User: How can a nanobody grip a patch of Oscillatoriales Thioredoxin-1 that mixes greasy side chains with polar backbone?

Target: MLLSVSEQQFSKEVLSASTPILVHFWAPWCGLCKLIVPQLEQFQTQWTGQVQVFGINADQNLKLASTYRLQNLPTLILFHQGEPLYRIEHLLRREDLLKTLNGFMLNYQHDCYTRPLKTPEYLQLEA

Starting nanobody: QVQLQESGGGLVQPGGSLRLSCAASGFTLSKTVMSWVRQAPGEGREWVSAIEWEEGETYYADSVKGRFTIARDNVKNTLYLLMDSLKSDDTAVYYCARDGFYSSGPGPNNIWGQGTQVTVSS

Co-folded model of the target and the binder:
């Protein structure tokens, strides 16, 4: 089971975090959201100390849903230093999820070796 | 345009059975996850069951496992929910949904059907 945050905690737990935070936007009625939780837990374990995963119930946190313009669930956004770096919002099948998330971490780590002009990964994944 | 239309609800006695249908059109069903979701009176929406359309893998909420069966007919683009051993707690409006799309509730955004009422008499 993943830890949850609300709108009241978001700035402190996500935007101000010292490590990257993967946010999982979900809802109680979203079947695919439930099915990917084991993979999200596996991802957090594989990257222990380097990423934290938090769940946000989109139905109970409508300001965040509006702020990040949620059109699909699950929506996964990797934040670092207050910025949304990478986004998945067209996840139709779960078998590619871990590969994509690991790719985000590898890209994030590569960007840390350069003065970042960050590439918006989510633009390529929306297609 | 995307359309989902549920049918097959009704009034049944405890222990009874129903088969719900959901006719789907306007989108490619392969590589999608389709779900049944229900909303009891005064409650929020609750996920019931899902099927990975192409692979046929099925999933159930604990409250219905062993009693409900989700199925699909790929020729008719129709999703089914076979409900056995119905209990009063199963009384709800049942919706089919295409997972992957977000709406703040059932409505005209073509993510949900109109729903079909299931009532299990006490």
């Amino acid at each position: 089971m993943l830890l949850s945050v609300s709108e009241q905690q978001f700035s402190k737990e996500v935007l101000s975090a010292s490590t990257p935070i993967l946010v999982h936007f979900w809802a109680p009625w979203c079947g695919l959201c439930k099915l990917i939780v084991p993979q999200l837990e596996q991802f957090q374990t594989q990257w222990t100390g380097q990423v934290q995963v938090f769940g946000i119930n989109a139905d109970q946190n409508l300001k965040l849903a509006s702020t990040y313009r949620l059109q699909n669930l699950p929506t996964l956004i990797l934040f670092h230093q207050g910025e949304p770096l990478y986004r998945i919002e067209h996840l139709l099948r779960r078998e590619d999820l871990l590969k994509t998330l690991n790719g985000f971490m590898l890209n994030y780590q590569h960007d840390c070796y350069t003065r970042p002009l960050k590439t918006p990964e989510y633009l390529q994944l929306e297609a | 345009q995307v359309q989902l239309q549920e049918s097959g609800g009704g009034l049944v006695q405890p222990g009874g059975s129903l088969r719900l249908s959901c006719a789907a059109s306007g989108f490619t069903l392969s590589k999608t996850v389709m779900s049944w979701v229900r909303q009891a009176p005064g409650e929020g929406r609750e996920w019931v069951s899902a099927i990975e359309w192409e692979e046929g893998e099925t999933y159930y909420a604990d409250s219905v496992k062993g009693r409900f069966t989700i199925a699909r007919d790929n020729v008719k683009n129709t999703l089914y929910l076979l409900m056995d051993s119905l209990k009063s707690d199963d009384t709800a409006v049942y919706y089919c949904a295409r997972d992957g799309f977000y709406s703040s509730g059932p409505g005209p955004n073509n993510i949900w059907g109109q729903g079909t009422q299931v009532t299990v008499s006490s």

Model: It has to cover an exposed tryptophan and several leucines while replacing the hydrogen bonds that nearby backbone makes with water. All structures and outcomes here are computed predictions rather than measurements, and real binding may differ.

Residues are numbered sequentially along each chain, not by an antibody scheme. Each design is compared with the parent, meaning the best design so far.

User: What does Tyr102Asn do in the binder's CDR3?

Model: The modelled interaction gets weaker. The binder's Tyr102 lies among target Trp29, Ala58, Ala65 and the loop from Leu70 to Leu73. Its hydroxyl hydrogen-bonds to the backbone of target Ala58, and its own backbone pairs with that of target Gln71. Asparagine is probably too short and polar to fill this space, though the design has no reliable bound structure to confirm that.

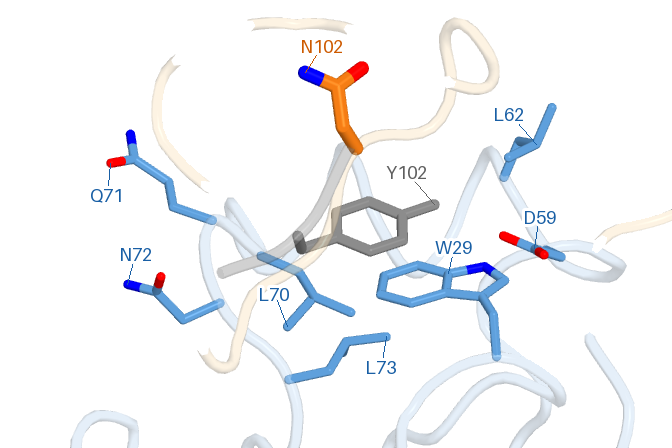
Tyr102Asn is shown with the old side chain gray, the new one orange and target residues blue, including Trp29, Leu70 and Gln71. Here and below, any dashes link polar atoms that lie close in one sampled model; the description keeps to bonds found in a majority of the models.

User: And Gly100Leu + Phe101Tyr, in the same loop?

Model: This design is expected to be a weaker binder. In the parent, Gly100 makes a backbone hydrogen bond with target Leu73, while Phe101 only grazes target Trp29 and Gln71 to Leu73. Leucine might crowd that close approach, but the new arrangement is uncertain and the swaps cannot be judged separately.

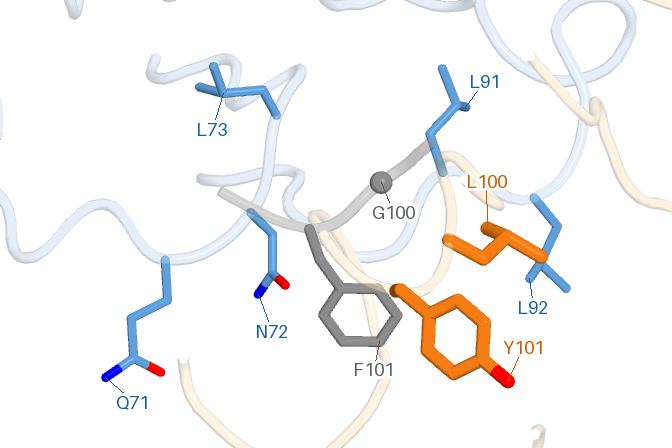
Gly100Leu + Phe101Tyr appears beside target Gln71, Asn72 and Leu73.

User: What about Asp99Ile, also in CDR3?

Model: It weakens the modelled interaction. Binder Asp99 rests against target Gly31 and Leu32 and hydrogen-bonds to their backbone. Aspartate suits the start of a helix, where backbone NH groups lack partners. Isoleucine's side chain cannot accept those bonds, which may be why no convincing complex emerges.

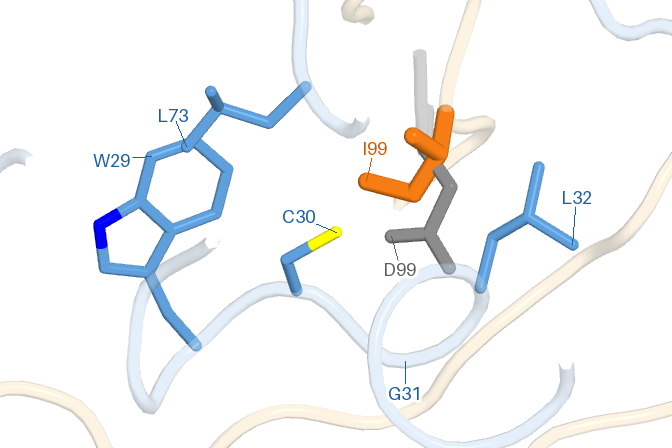
Asp99Ile is drawn with target Cys30, Gly31 and Leu32.

User: How does Gly100Thr fare?

Model: A weaker binder is expected, with no dependable placement on the target. Threonine branches right beside the backbone, so it may obstruct the pairing that glycine makes with target Leu73.

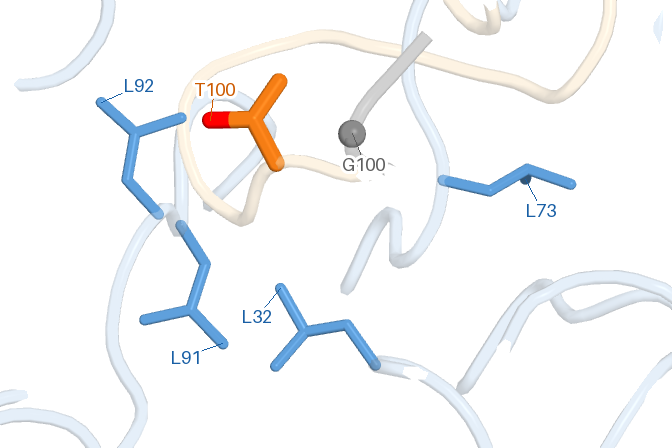
Gly100Thr is laid onto the parent's pose near target Leu32, Leu73 and Leu91.

User: What happens with Asp99Ile + Tyr102Ser?

Model: The modelled interaction gets weaker, and the binding geometry is unresolved. The binder gives up both the carboxylate facing target Gly31 and Leu32 and the ring beside target Trp29. Either loss could contribute.

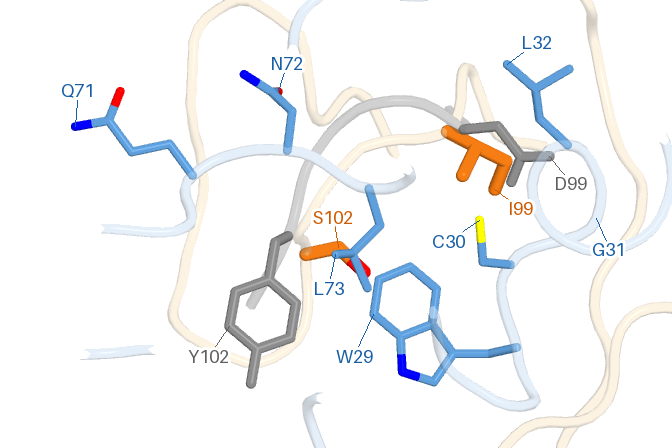
Asp99Ile + Tyr102Ser is shown with target Trp29, Gly31, Leu32 and Gln71.

User: And Tyr102Ser alone?

Model: This too is expected to be a weaker binder. Its contacts cannot be assigned with confidence, but serine presumably can neither cover target Trp29 and Leu70 as tyrosine does nor reach the backbone of target Ala58.

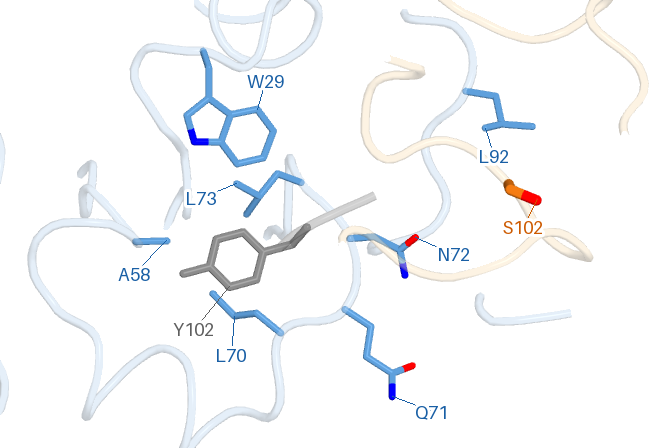
Tyr102Ser is overlaid on the parent's pose among target Trp29, Ala58 and Leu70.

User: What does Glu55Asp + Tyr102Ser give?

Model: It gives a weaker modelled interaction. The binder's Glu55, in CDR2, forms a salt bridge with target Arg93, and aspartate keeps the charge on a shorter arm. The new complex is too uncertain to show whether the bridge survives. Since Tyr102Ser is unfavorable alone, the effect of Glu55Asp remains unknown.

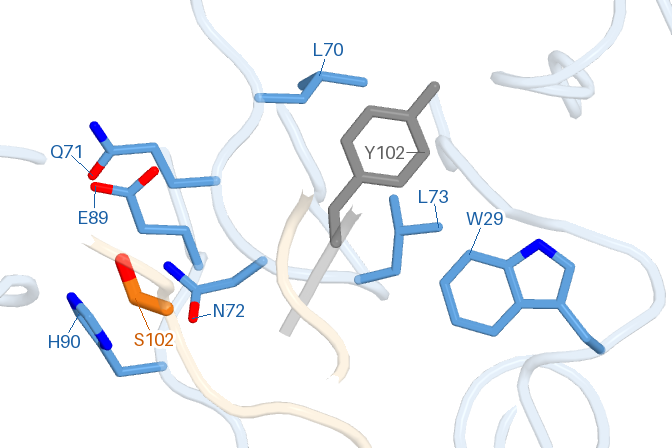
The Tyr102Ser swap is laid onto the parent's pose beside target Trp29, Leu70 and Gln71.

User: How about Gly100Val?

Model: The design is expected to bind more weakly and has no trustworthy pose. Valine is shaped like threonine but is nonpolar, so their shared result suggests that the trouble near target Leu73 is bulk or backbone shape more than polarity.

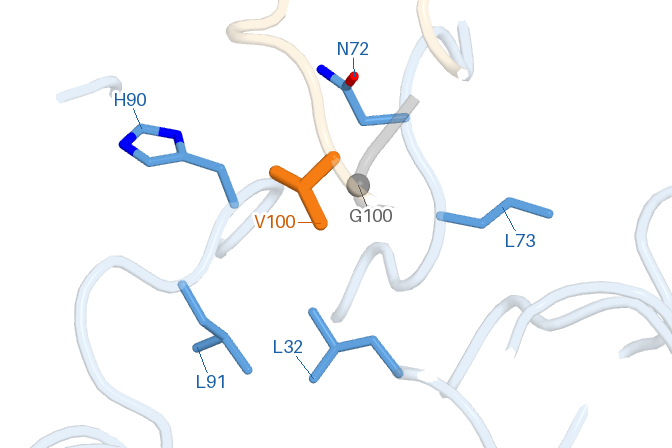
Gly100Val appears with target Leu32, Asn72 and Leu73.

User: What does Glu54Asp do in CDR2?

Model: The modelled interaction gets weaker, so the starting design remains the parent. Binder Glu54 has no persistent contact with the target, and the aspartate version cannot be placed reliably. The contacts do not explain this result.

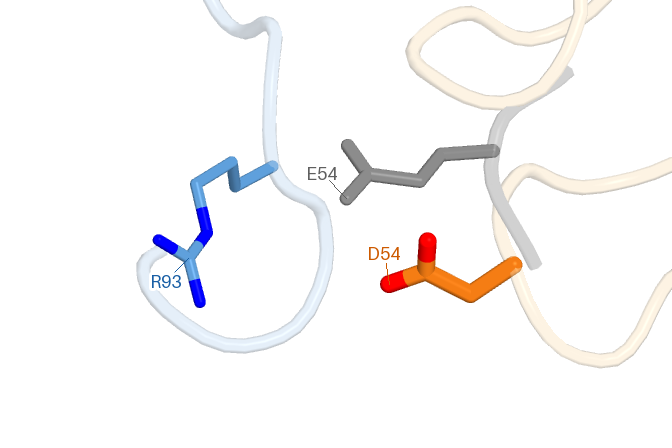
Glu54Asp is drawn with target Arg93.

User: And Lys31Asn, in CDR1?

Model: This design is expected to be a much stronger binder and becomes the parent. Lysine and asparagine alike only brush target Leu92, so direct contacts do not account for the gain. Removing a positive charge might ease the approach to target Arg93 and Arg94, but that is conjecture.

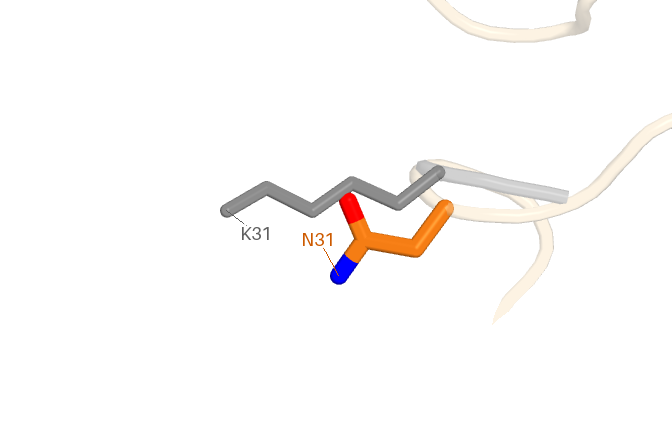
Lys31Asn is shown with the old binder laid onto the new pose and no target residue close enough to draw.

User: On that parent, what does Tyr102Arg do?

Model: The modelled interaction gets much weaker, with no credible bound arrangement. Arginine is long, but it is also flexible and charged, probably a poor substitute for an aromatic ring among target Trp29, Ala65 and Leu70.

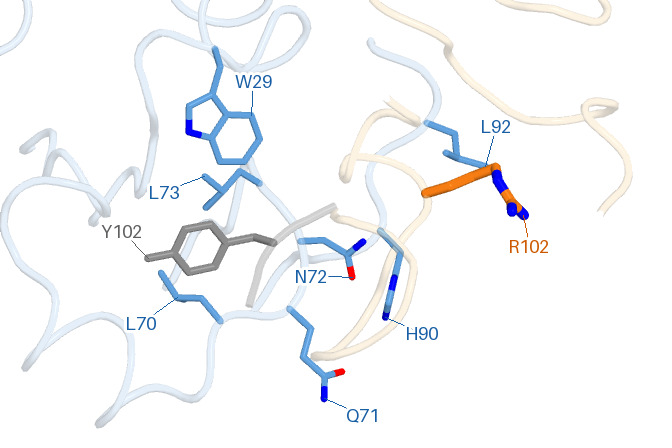
Tyr102Arg is superimposed on the parent's pose near target Trp29, Leu70 and Leu73.

User: What about Tyr59Trp, in CDR2?

Model: A stronger binder is expected, and the swap is carried forward with Lys31Asn. Tyrosine leans on target Leu35, while tryptophan keeps that contact and also lies against target Arg94. Its broader ring plausibly suits both a leucine and an arginine's flat, charged end. Binder Glu57 also gains a salt bridge with target Arg94, while binder Glu55 loses its bridge with target Arg93, so the benefit may extend beyond the ring itself.

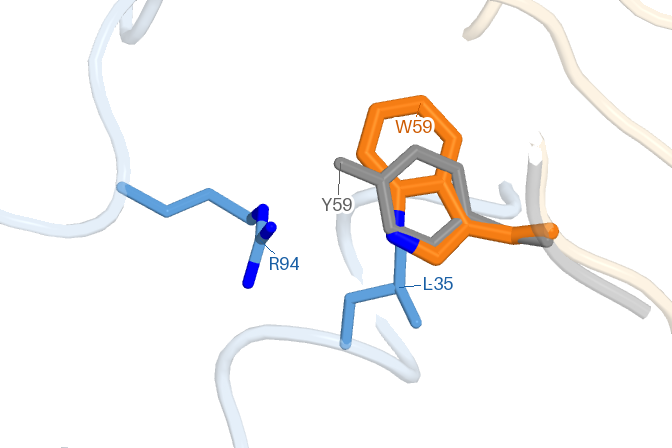
Tyr59Trp is shown beside target Leu35 and Arg94.

User: How does Phe101Arg + Pro108Gly fare in CDR3?

Model: The modelled interaction gets stronger, and both swaps join the parent. Binder Arg101, like phenylalanine before it, only skims target Trp29, Gln71 and Asn72, and binder position 108 makes no lasting contact in either form. However, binder Ser104 now settles against target Ala65. The loop may be adjusting its shape, but neither swap can be credited alone.

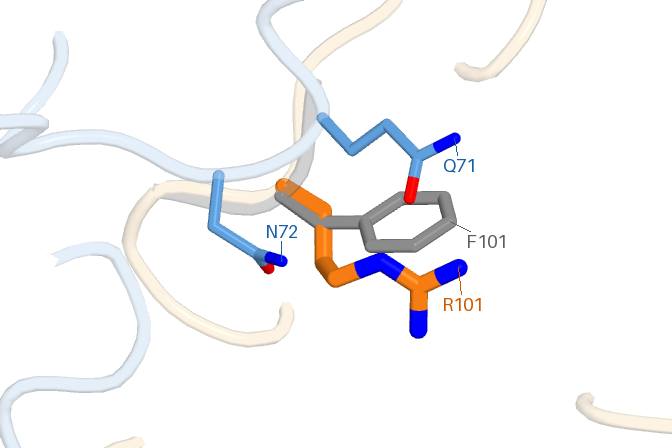
The Phe101Arg swap is drawn with target Gln71 and Asn72.

User: What does Tyr102Ser do in this background?

Model: It is expected to make a much weaker binder. Serine keeps the backbone hydrogen bond with target Gln71, but loses the bond to target Ala58 and the ring's contacts, including those with target Trp29, Ala65, Leu70 and Leu73. Binder Trp47 also parts from target Cys30, and binder Ser104 from target Ala65, although binder Asp99 gains contact with target Leu32. Backbone pairing apparently cannot make up for the missing side chain.

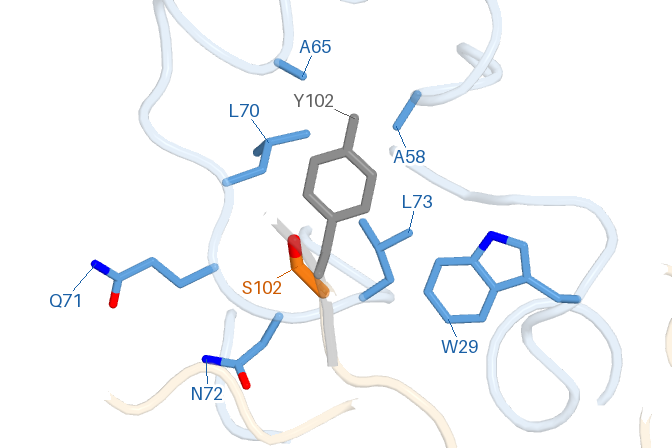
Tyr102Ser appears among target Trp29, Ala58, Ala65 and Gln71.

User: And Gly100Met?

Model: The modelled interaction gets much weaker, and the binder's placement is unclear. Methionine is unbranched and flexible, so branching alone seems not to be the problem at this position. Pairing with the backbone of target Leu73 may require glycine's small size or its unusual backbone angles.

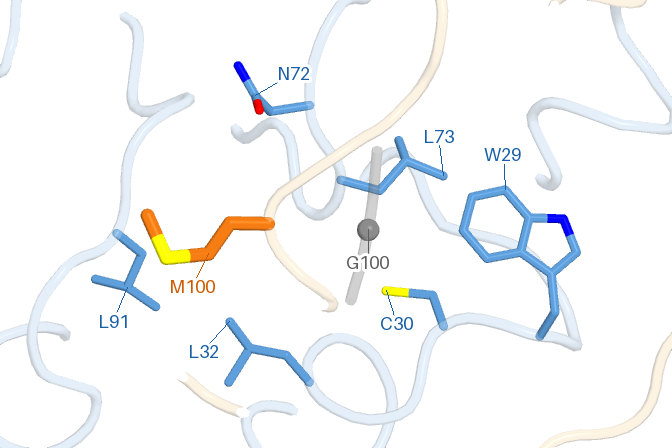
Gly100Met is shown with target Trp29, Leu32 and Leu73.

User: Which design comes out best overall?

Model: The one carrying Lys31Asn + Tyr59Trp + Phe101Arg + Pro108Gly, which is expected to be a much stronger binder than the start.

Its sequence: QVQLQESGGGLVQPGGSLRLSCAASGFTLSNTVMSWVRQAPGEGREWVSAIEWEEGETWYADSVKGRFTIARDNVKNTLYLLMDSLKSDDTAVYYCARDGRYSSGPGGNNIWGQGTQVTVSS

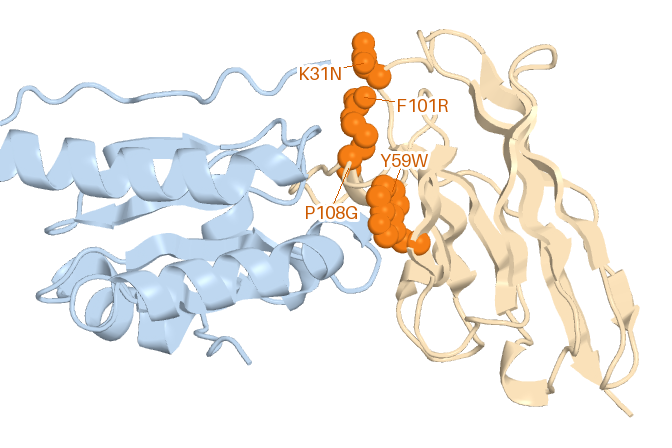
The whole final complex is shown with the target pale blue, the binder pale orange and side chains that differ from the start as orange spheres.

User: So what does this target want from a binder?

Model: The predictions favor a CDR3 that satisfies exposed target backbone. Binder Asp99 accepts hydrogen bonds at target Gly31 and Leu32, binder Gly100 pairs with target Leu73, and binder Tyr102 sets a ring beside target Trp29 while reaching target Ala58 with its hydroxyl. The binder's framework residues Val37, Arg45, Trp47 and Trp112 also surround that tryptophan, though no swap tests them.

In CDR2, they favor a broad aromatic at binder position 59 against target Leu35 and Arg94, with binder Glu57 supplying an opposite charge to the arginine. They also prefer asparagine to lysine at binder position 31, and binder Arg101 together with Gly108, for less clear reasons.

On the binder, they argue against making position 99 hydrophobic, adding bulk at 100, or trading the ring at 102 for a small polar or positively charged side chain. Shortening binder Glu54 is disfavored too, even though it makes no steady contact.